The starting design was a 122-residue nanobody directed at a bacterial nucleotidyltransferase domain-containing protein.

Target sequence: MAIEEAAIENEVRRVFLDRAEALRGHRILMFGSRVSGTAGPLSDFDIGVDGAEPLDLGLFYEIEEALEQLPTLHRLDWVDLNRASRKVAESARREGRVLYEA

Starting nanobody: QVQLQESGGGLVQAGGSLRLSCAASGRTSSIDDMGWFRQAPGKEREFVAAVDLSDNRPYNADSVKGRFTISRDNAKNTVSLQMNSLKPEDTAVYYCAATVYGDDSSGREHYWGQGTQVTVSS

Computed backbone of the complex, before any changes:
Amino acid sequence: MAIEEAAIENEVRRVFLDRAEALRGHRILMFGSRVSGTAGPLSDFDIGVDGAEPLDLGLFYEIEEALEQLPTLHRLDWVDLNRASRKVAESARREGRVLYEA
Amino acid sequence: QVQLQESGGGLVQAGGSLRLSCAASGRTSSIDDMGWFRQAPGKEREFVAAVDLSDNRPYNADSVKGRFTISRDNAKNTVSLQMNSLKPEDTAVYYCAATVYGDDSSGREHYWGQGTQVTVSS
């Protein structure tokens, strides 16, 4: 494996730290198999943004670009919980772990 | 499944204009946003503009604000990008993209067109 799970999480957190002011009032959740304990070594990282309003789509896509450039073989799935289906959003909000909060 | 077809690319002199179009077909009612990305040779693909299909609100990358306008034709499931005041640095392949949210996995998927070349000469 190219990067340990904790190292990947730290790189992901840095993407959001670099944009802290723009993310004010939002929090970043990790959810899915890596939180529920069903993840294997190759499982995706499911990352969601949550707040009172969805992110501006420009900022959302800027963050997606930054995440895609991270030096990892893992797929990083990026989703705005205010745009996701009710099922995905409720599950992520209930069971997700806060990765970053601005 | 969603299929996307771009049109309108070409060669233009700096300061000129082009209009790109993207027609969506298939399960178009499931699309959350549509927009444009571009990729220049040797560079990463970058966001250009998108429209939120729930309220038709447009969003532009900073690099194109004031020059490019994205709009939606509700009758045709078509998204258009009006590109004015073109610069050589706008030269790229432009890709139409559509985002769909579902219940499985992370729930977000992108569909991409084939790309259309825009070349801006000085």

Every structure and outcome here was computed, and no affinity was measured. Residues are numbered sequentially along each chain, without an antibody numbering scheme.

The nanobody laid framework residues Phe37 and Phe47 against the target helix bearing Tyr61. Its Asp32 in CDR1 and Asp52 in CDR2 formed salt bridges with the target's Arg83, while CDR3 reached across the target's Asp77 to Val79 strand and the loop around Ser85. Each step altered the best design so far, called the template.

The first step combined Asp33Tyr in CDR1 with Asp103Glu in CDR3. Asp33 had rested on the target's Leu57 and hydrogen-bonded to its Tyr61, while Asp103 had hydrogen-bonded to the target's Ser85 and leaned on its Lys87. With these changes, predicted recognition of the target deteriorated sharply. No reliable pose emerged. A bulky ring and a longer acid might each have disturbed a short polar contact.

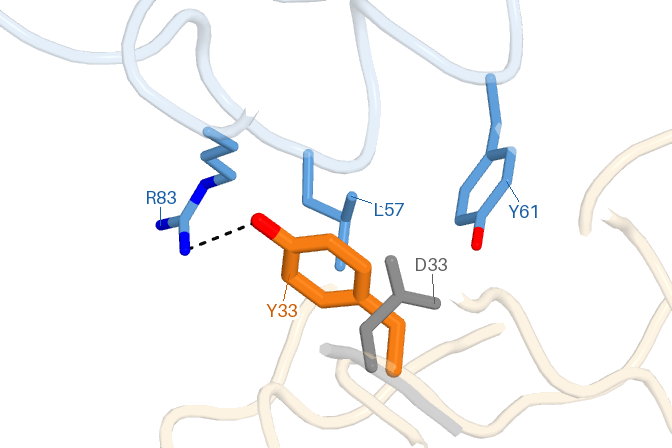
Asp33Tyr beside the target's Leu57, Tyr61 and Arg83, with the old side chain gray, the new one orange and target residues blue. Here and below, any dashes link polar atoms that lie close in one sampled model; the description keeps to bonds found in a majority of the models.

Next came Asp32Phe and Tyr101Trp, replacing a salt-bridge partner of the target's Arg83 and a CDR3 ring that lay on its Val79, Arg83 and Ala84. The computed verdict on binding was much worse. The model could not place the nanobody with confidence. Removing a charge and enlarging a ring beside the same arginine may have been too disruptive.

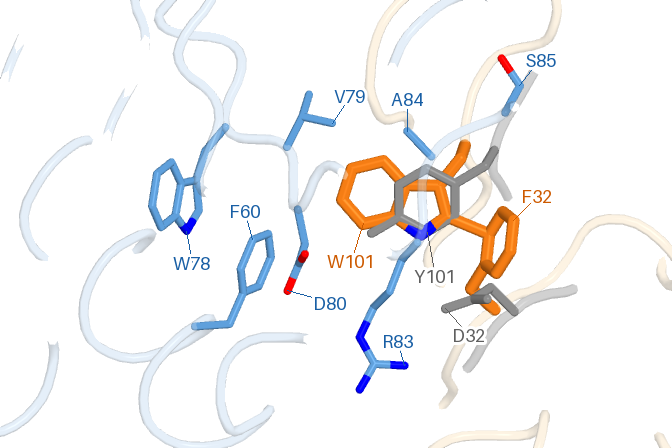
Tyr101Trp and Asp32Phe near the target's Phe60, Val79, Arg83 and Ala84.

Asp33Tyr was then paired with Ser106Pro in CDR3. The aspartate had touched the target's Leu57 and Tyr61, and the serine its Asp77. Scoring suggested far poorer binding. Again the pose was uncertain. Suspicion fell on Tyr33, shared with the first step, although proline's role could not be separated.

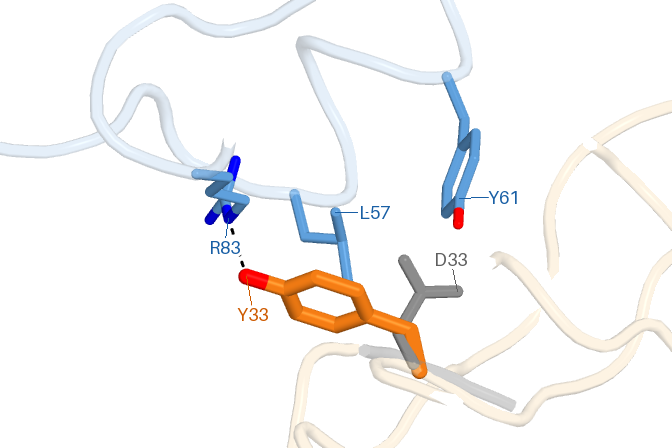
Asp33Tyr with the target's Leu57, Tyr61 and Arg83.

Tyr101Gln and Ser106His altered the CDR3 residues lying on the target's Val79, Arg83 and Ala84 and on its Asp77, respectively. Against the template, this pair likely lost heavily on binding. No dependable complex was found. Glutamine lacks tyrosine's broad, flat face, which may have mattered, as may histidine's extra bulk.

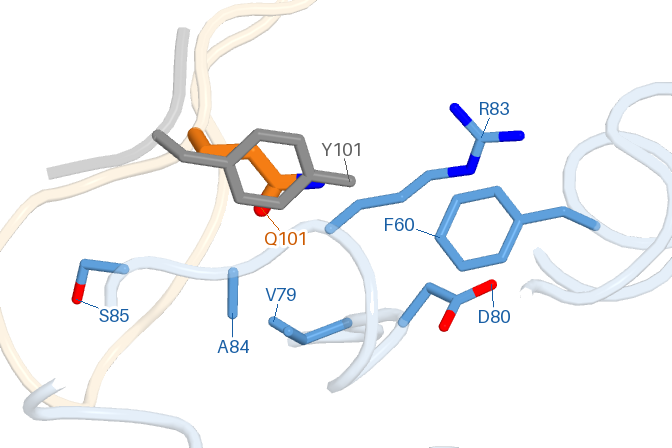
Tyr101Gln among the target's Phe60, Val79, Arg83 and Ala84.

The following step joined Tyr101Trp to Ser105Arg. Tyr101 had covered the target's Val79, Arg83 and Ala84, whereas Ser105 had only grazed its Asp77 and Val88. This yielded a binder predicted to grip much less firmly. Trp101 lay on the target's Phe60, Val79, Asp80 and Arg83, and Arg105 found no lasting partner. The framework gained contacts with the target's Glu68 and Gln69, but binder Asp32 lost its salt bridge and Asp103 its hydrogen bond. The larger ring may have shifted the whole fit.

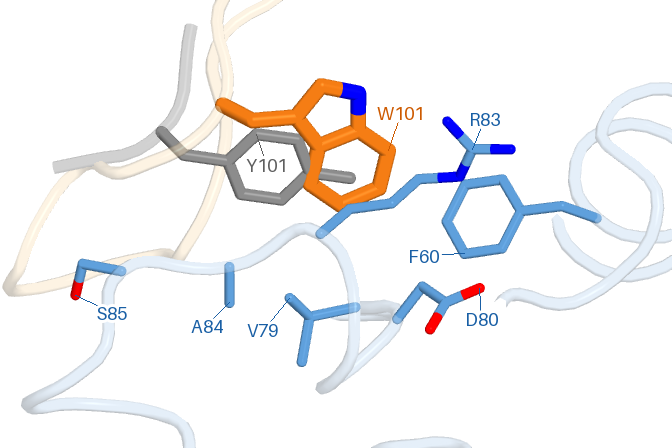
Tyr101Trp amid the target's Phe60, Val79, Asp80 and Arg83.

Ala50Asp in CDR2 came with Gly102Asn in CDR3. Ala50 had brushed the target's Leu57 and Tyr61, and the backbone of Gly102 had hydrogen-bonded to its Ser85. If tested, this variant was expected to come out far behind the template. It had no trustworthy pose. Burying a carboxylate beside those largely nonpolar side chains was one plausible cost.

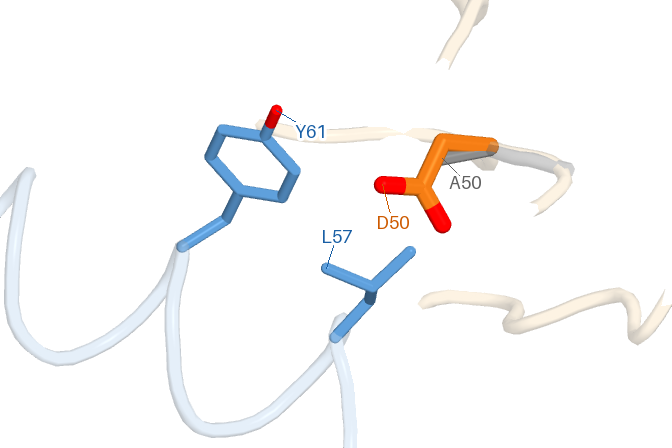
Ala50Asp, overlaid on the template's pose, near the target's Leu57 and Tyr61.

Ser106Pro was next combined with Gly107Lys. Ser106 had sat against the target's Asp77, and Gly107 had made no consistent contact. Predicted recognition improved, and this design became the template. Pro106 nestled against the target's Phe31, Asp46 and Asp77. Lys107 formed salt bridges with the target's Asp44 and Asp77 and lay along its Arg75, despite their like charges. Proline probably stiffened the loop and added nonpolar surface while lysine engaged the acidic patch, though their shares were unknown. Elsewhere, binder Tyr59 gained a hydrogen bond to the target's Arg83 as Asp32 lost its bridge, and Asp103 now held the target's Ser85 through a backbone hydrogen bond.

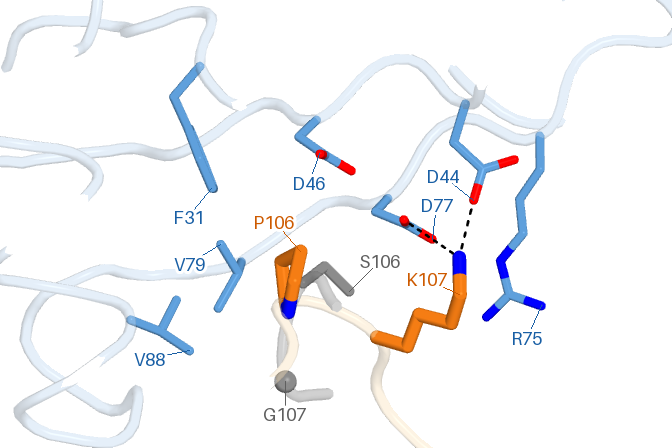
Ser106Pro and Gly107Lys with the target's Phe31, Asp44, Asp46, Arg75 and Asp77.

Asp33Tyr and Asp103Glu were tried again on the new template, where Asp33 lay against the target's Leu57 and Tyr61, hydrogen-bonding to the latter, and Asp103 held its Ser85. The modelled binding verdict was far worse. Once more no pose was convincing, so the remodelled CDR3 apparently could not compensate for this pair.

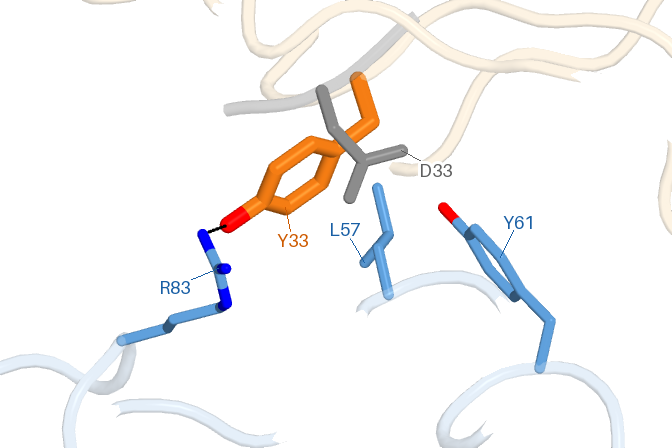
Asp33Tyr in the updated template, near the target's Leu57, Tyr61 and Arg83.

Asp33Thr and Ser105Ala followed, exchanging the hydrogen-bond partner of the target's Tyr61 and a serine that skimmed its Val88. Scoring pointed to much poorer binding. The complex was not reliably modelled. Since threonine is small and Ser105 had touched so little, the result hinted that position 33 needed the carboxylate itself.

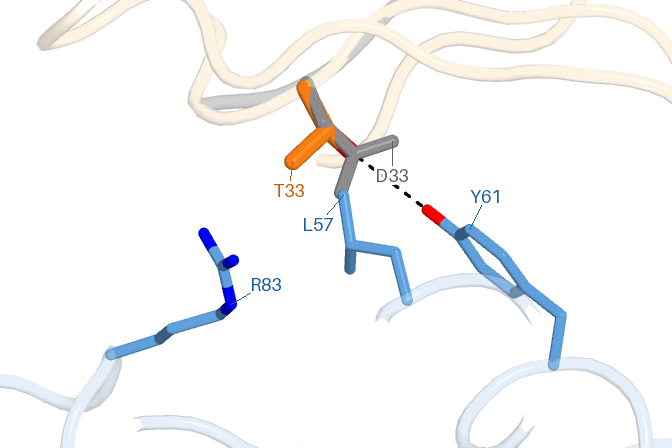
Asp33Thr next to the target's Leu57, Tyr61 and Arg83.

Gly102Asn was then coupled with Pro106Met. Gly102 now only grazed the target's Ser85, while Pro106 fitted against its Phe31, Asp46 and Asp77. The pair likely lost to the template on binding by a wide margin. Asn102 made no stable contact, and Met106 left proline's site for the target's Val88. Binder Lys107 gained a salt bridge to the target's Asp46, but Asp104 lost the one it had with the target's Lys87. Without proline's constraint, the loop may have settled differently.

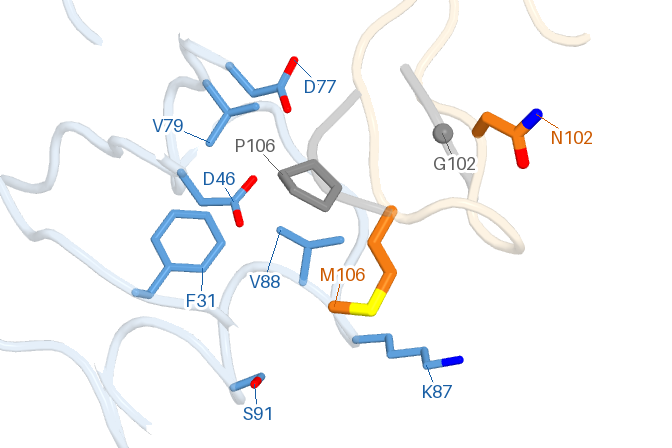
Pro106Met and Gly102Asn near the target's Phe31, Asp46, Asp77, Lys87 and Val88.

Tyr101Phe and Pro106Asn removed the hydroxyl from the ring on the target's Val79, Arg83 and Ala84, and the proline from beside its Phe31, Asp46 and Asp77. The resulting binder was predicted to hold far less firmly. Its placement was uncertain. Losing proline's rigidity and packing could have explained this, leaving the hydroxyl's importance unresolved.

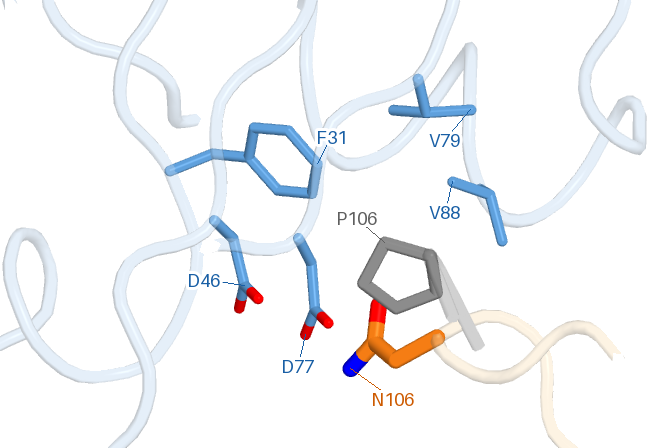
Pro106Asn, superimposed on the template's pose, with the target's Phe31, Asp46 and Asp77.

Further along CDR3 came Glu109Tyr and His110Arg. Glu109 had no regular partner, and His110 had hydrogen-bonded to the target's Glu64. In a test, the variant was expected to trail the template badly. No credible pose was obtained. Arginine might seem suited to a glutamate, but binder Arg108 already paired with that one, so a second long cation may have crowded the site.

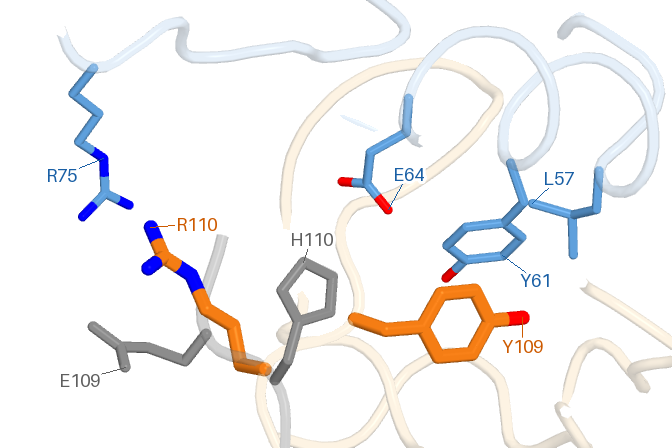
His110Arg and Glu109Tyr, overlaid on the template's pose, with the target's Tyr61, Glu64 and Arg75.

Asp33Trp and His110Thr replaced the residues that hydrogen-bonded to the target's Tyr61 and Glu64, respectively. Predicted recognition fell steeply. Trp33 still lay on the target's Leu57 and Tyr61 but made no hydrogen bond, and Thr110 lost touch with the target. Although binder Asp32 regained its bridge to the target's Arg83, that and aromatic packing seemed a poor trade for the lost polar contacts.

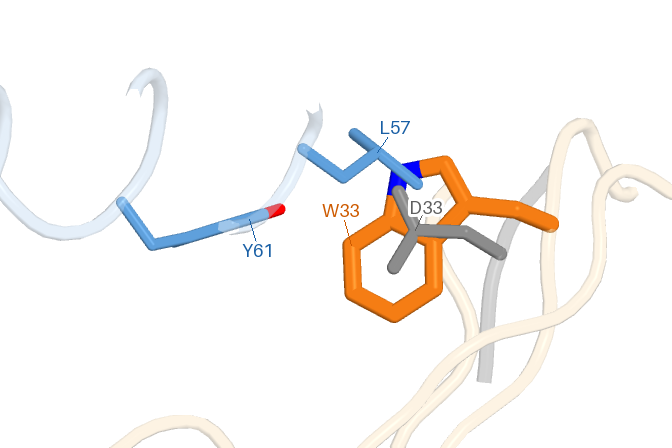
Asp33Trp against the target's Leu57 and Tyr61.

Tyr101Trp returned alongside Gly102Val, changing the ring on the target's Val79, Arg83 and Ala84 and the glycine near its Ser85. The computed verdict was much weaker binding. Trp101 kept only the target's Val79, and Val102 engaged nothing consistently. Binder Asp103 and Asp104 also lost their polar links to the target's Ser85 and Lys87, suggesting that the added bulk displaced this stretch of loop.

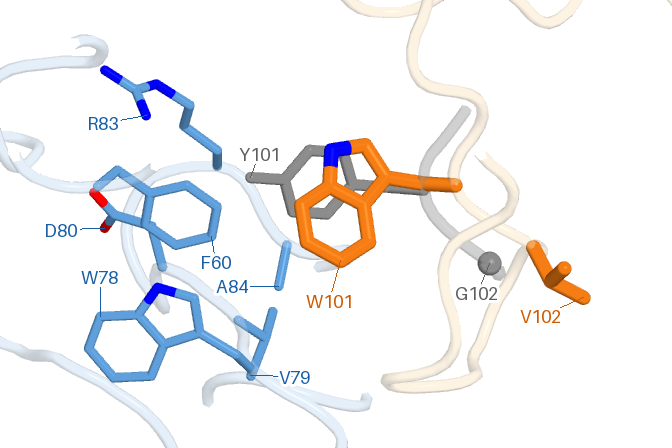
Tyr101Trp and Gly102Val near the target's Phe60, Val79, Arg83 and Ala84.

Tyr59Ile in CDR2 was paired with Lys107Arg. Tyr59 had lain on the target's Asp56 and Leu57 and hydrogen-bonded to its Arg83, while Lys107 had bridged to its Asp44 and Asp77. Scoring suggested far poorer binding. Ile59 retained only the target's Leu57. Arg107 stayed against the target's like-charged Arg75 without either salt bridge. Those losses probably outweighed a new bridge from binder Asp33 to the target's Arg83.

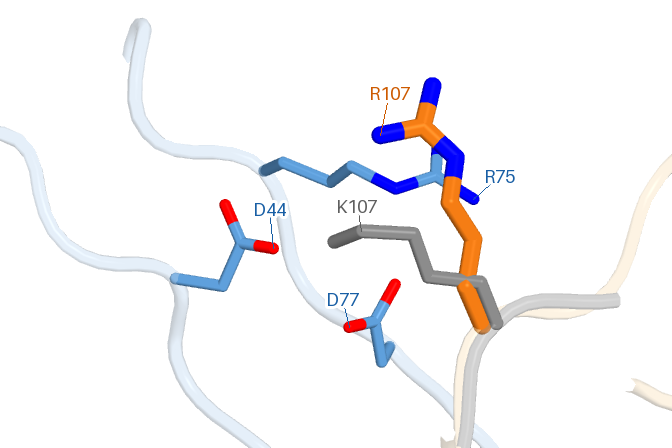
Lys107Arg with the target's Asp44, Arg75 and Asp77.

Ser105Trp came with Arg108Glu. Ser105 had scarcely reached the target's Val88, whereas Arg108 had lain on its Phe60, paired with its Glu64 and hydrogen-bonded to its Trp78 backbone. Against the template, this likely meant a large loss in binding. The model found no secure pose. Charge reversal beside the target's Glu64 was the natural suspect, though tryptophan's bulk may have contributed.

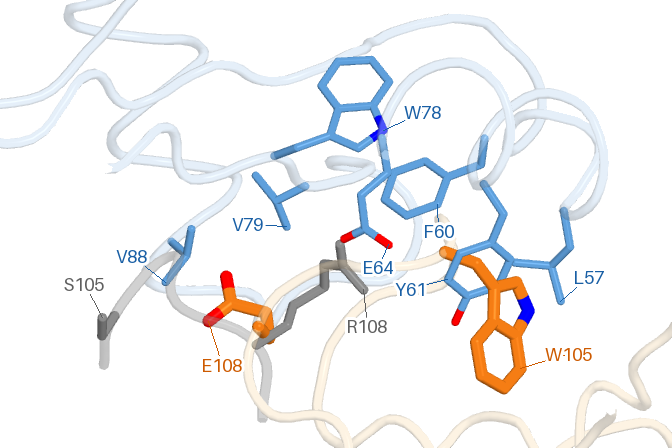
Arg108Glu and Ser105Trp, laid over the template's pose, with the target's Phe60, Glu64, Trp78 and Val88.

Thr99Val and Gly102Pro altered a CDR3 threonine that hydrogen-bonded to the target's Tyr61 and the glycine grazing its Ser85. They yielded a binder predicted to grip more firmly, which became the template. Val99 packed on the target's Tyr61, as did binder Ala50, while Pro102 still only brushed its Ser85. Binder Asp33 gained a salt bridge to the target's Arg83, although Tyr59 lost its hydrogen bond there and Lys107 no longer formed salt bridges. Valine may have completed a nonpolar seat for the tyrosine ring, and proline may have fixed the loop in a way asparagine and valine at 102 could not. Neither change was tried alone.

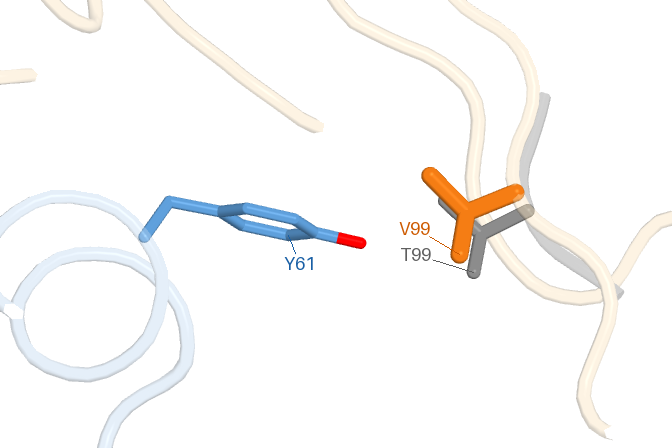
Thr99Val beside the target's Tyr61.

Lys107Val was then combined with Arg108Tyr. Lys107 had rested on the target's Arg75 and Asp77, and Arg108 had engaged its Phe60, Glu64 and Trp78 backbone. If tested, this design was expected to come out behind the template. Val107 touched only the target's Asp77. Tyr108 lay on the target's Phe60 and Val79 and hydrogen-bonded to its Asp80 backbone, but the Glu64 salt bridge was gone, and binder Tyr101 slipped off the target's Val79 and Ala84. The ring seemed to replace arginine's packing without making up for its charge.

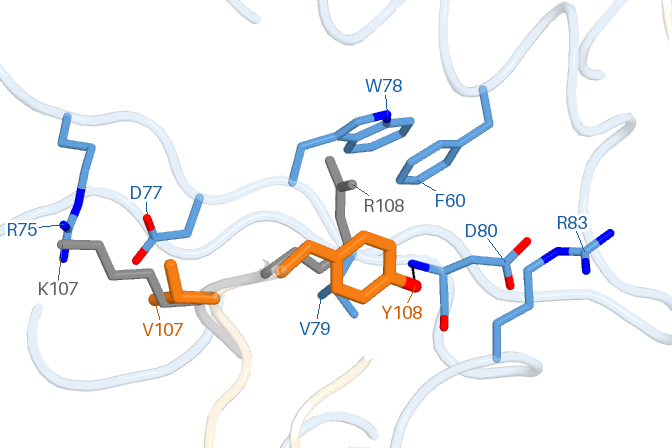
Arg108Tyr and Lys107Val among the target's Phe60, Arg75, Asp77, Val79 and Asp80.

The best design overall carried Thr99Val, Gly102Pro, Ser106Pro and Gly107Lys. It had a confidently modelled interface and was predicted to bind far better than the start.

Final nanobody: QVQLQESGGGLVQAGGSLRLSCAASGRTSSIDDMGWFRQAPGKEREFVAAVDLSDNRPYNADSVKGRFTISRDNAKNTVSLQMNSLKPEDTAVYYCAAVVYPDDSPKREHYWGQGTQVTVSS

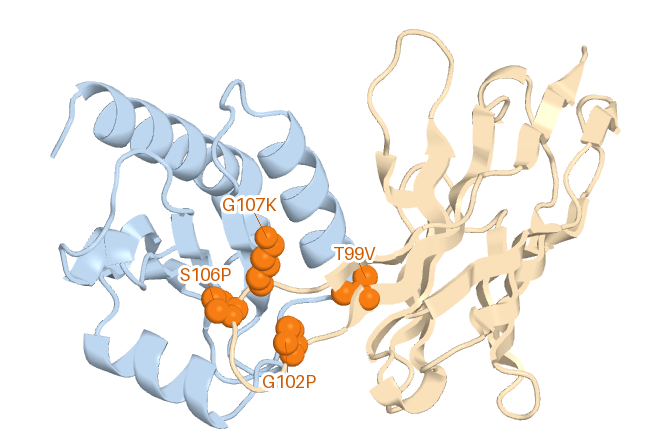
The final complex, with the target pale blue, the binder pale orange and side chains that differ from the start as orange spheres.

Because changes came in pairs, preferences at single positions remained inferences. The predictions favored enclosing the target's Tyr61 with nonpolar binder residues, namely Phe37, Phe47, Ala50 and Val99, while keeping its hydrogen bond to Asp33. They favored binder acids at 33 and 52 facing the target's Arg83, with Tyr101 over its Val79, Arg83 and Ala84 and Tyr59 on its Asp56 and Leu57. The target's Phe60 and Glu64 were best served by binder Arg108, which offered both packing and charge, with His110 alongside. Elsewhere in CDR3, the models preferred prolines at 102 and 106 and a lysine at 107 lying by the target's Asp77. They disfavored replacing the binder's Asp33, enlarging its Tyr101, putting an acid at 50 or 108, and trading its Pro106 for a flexible residue.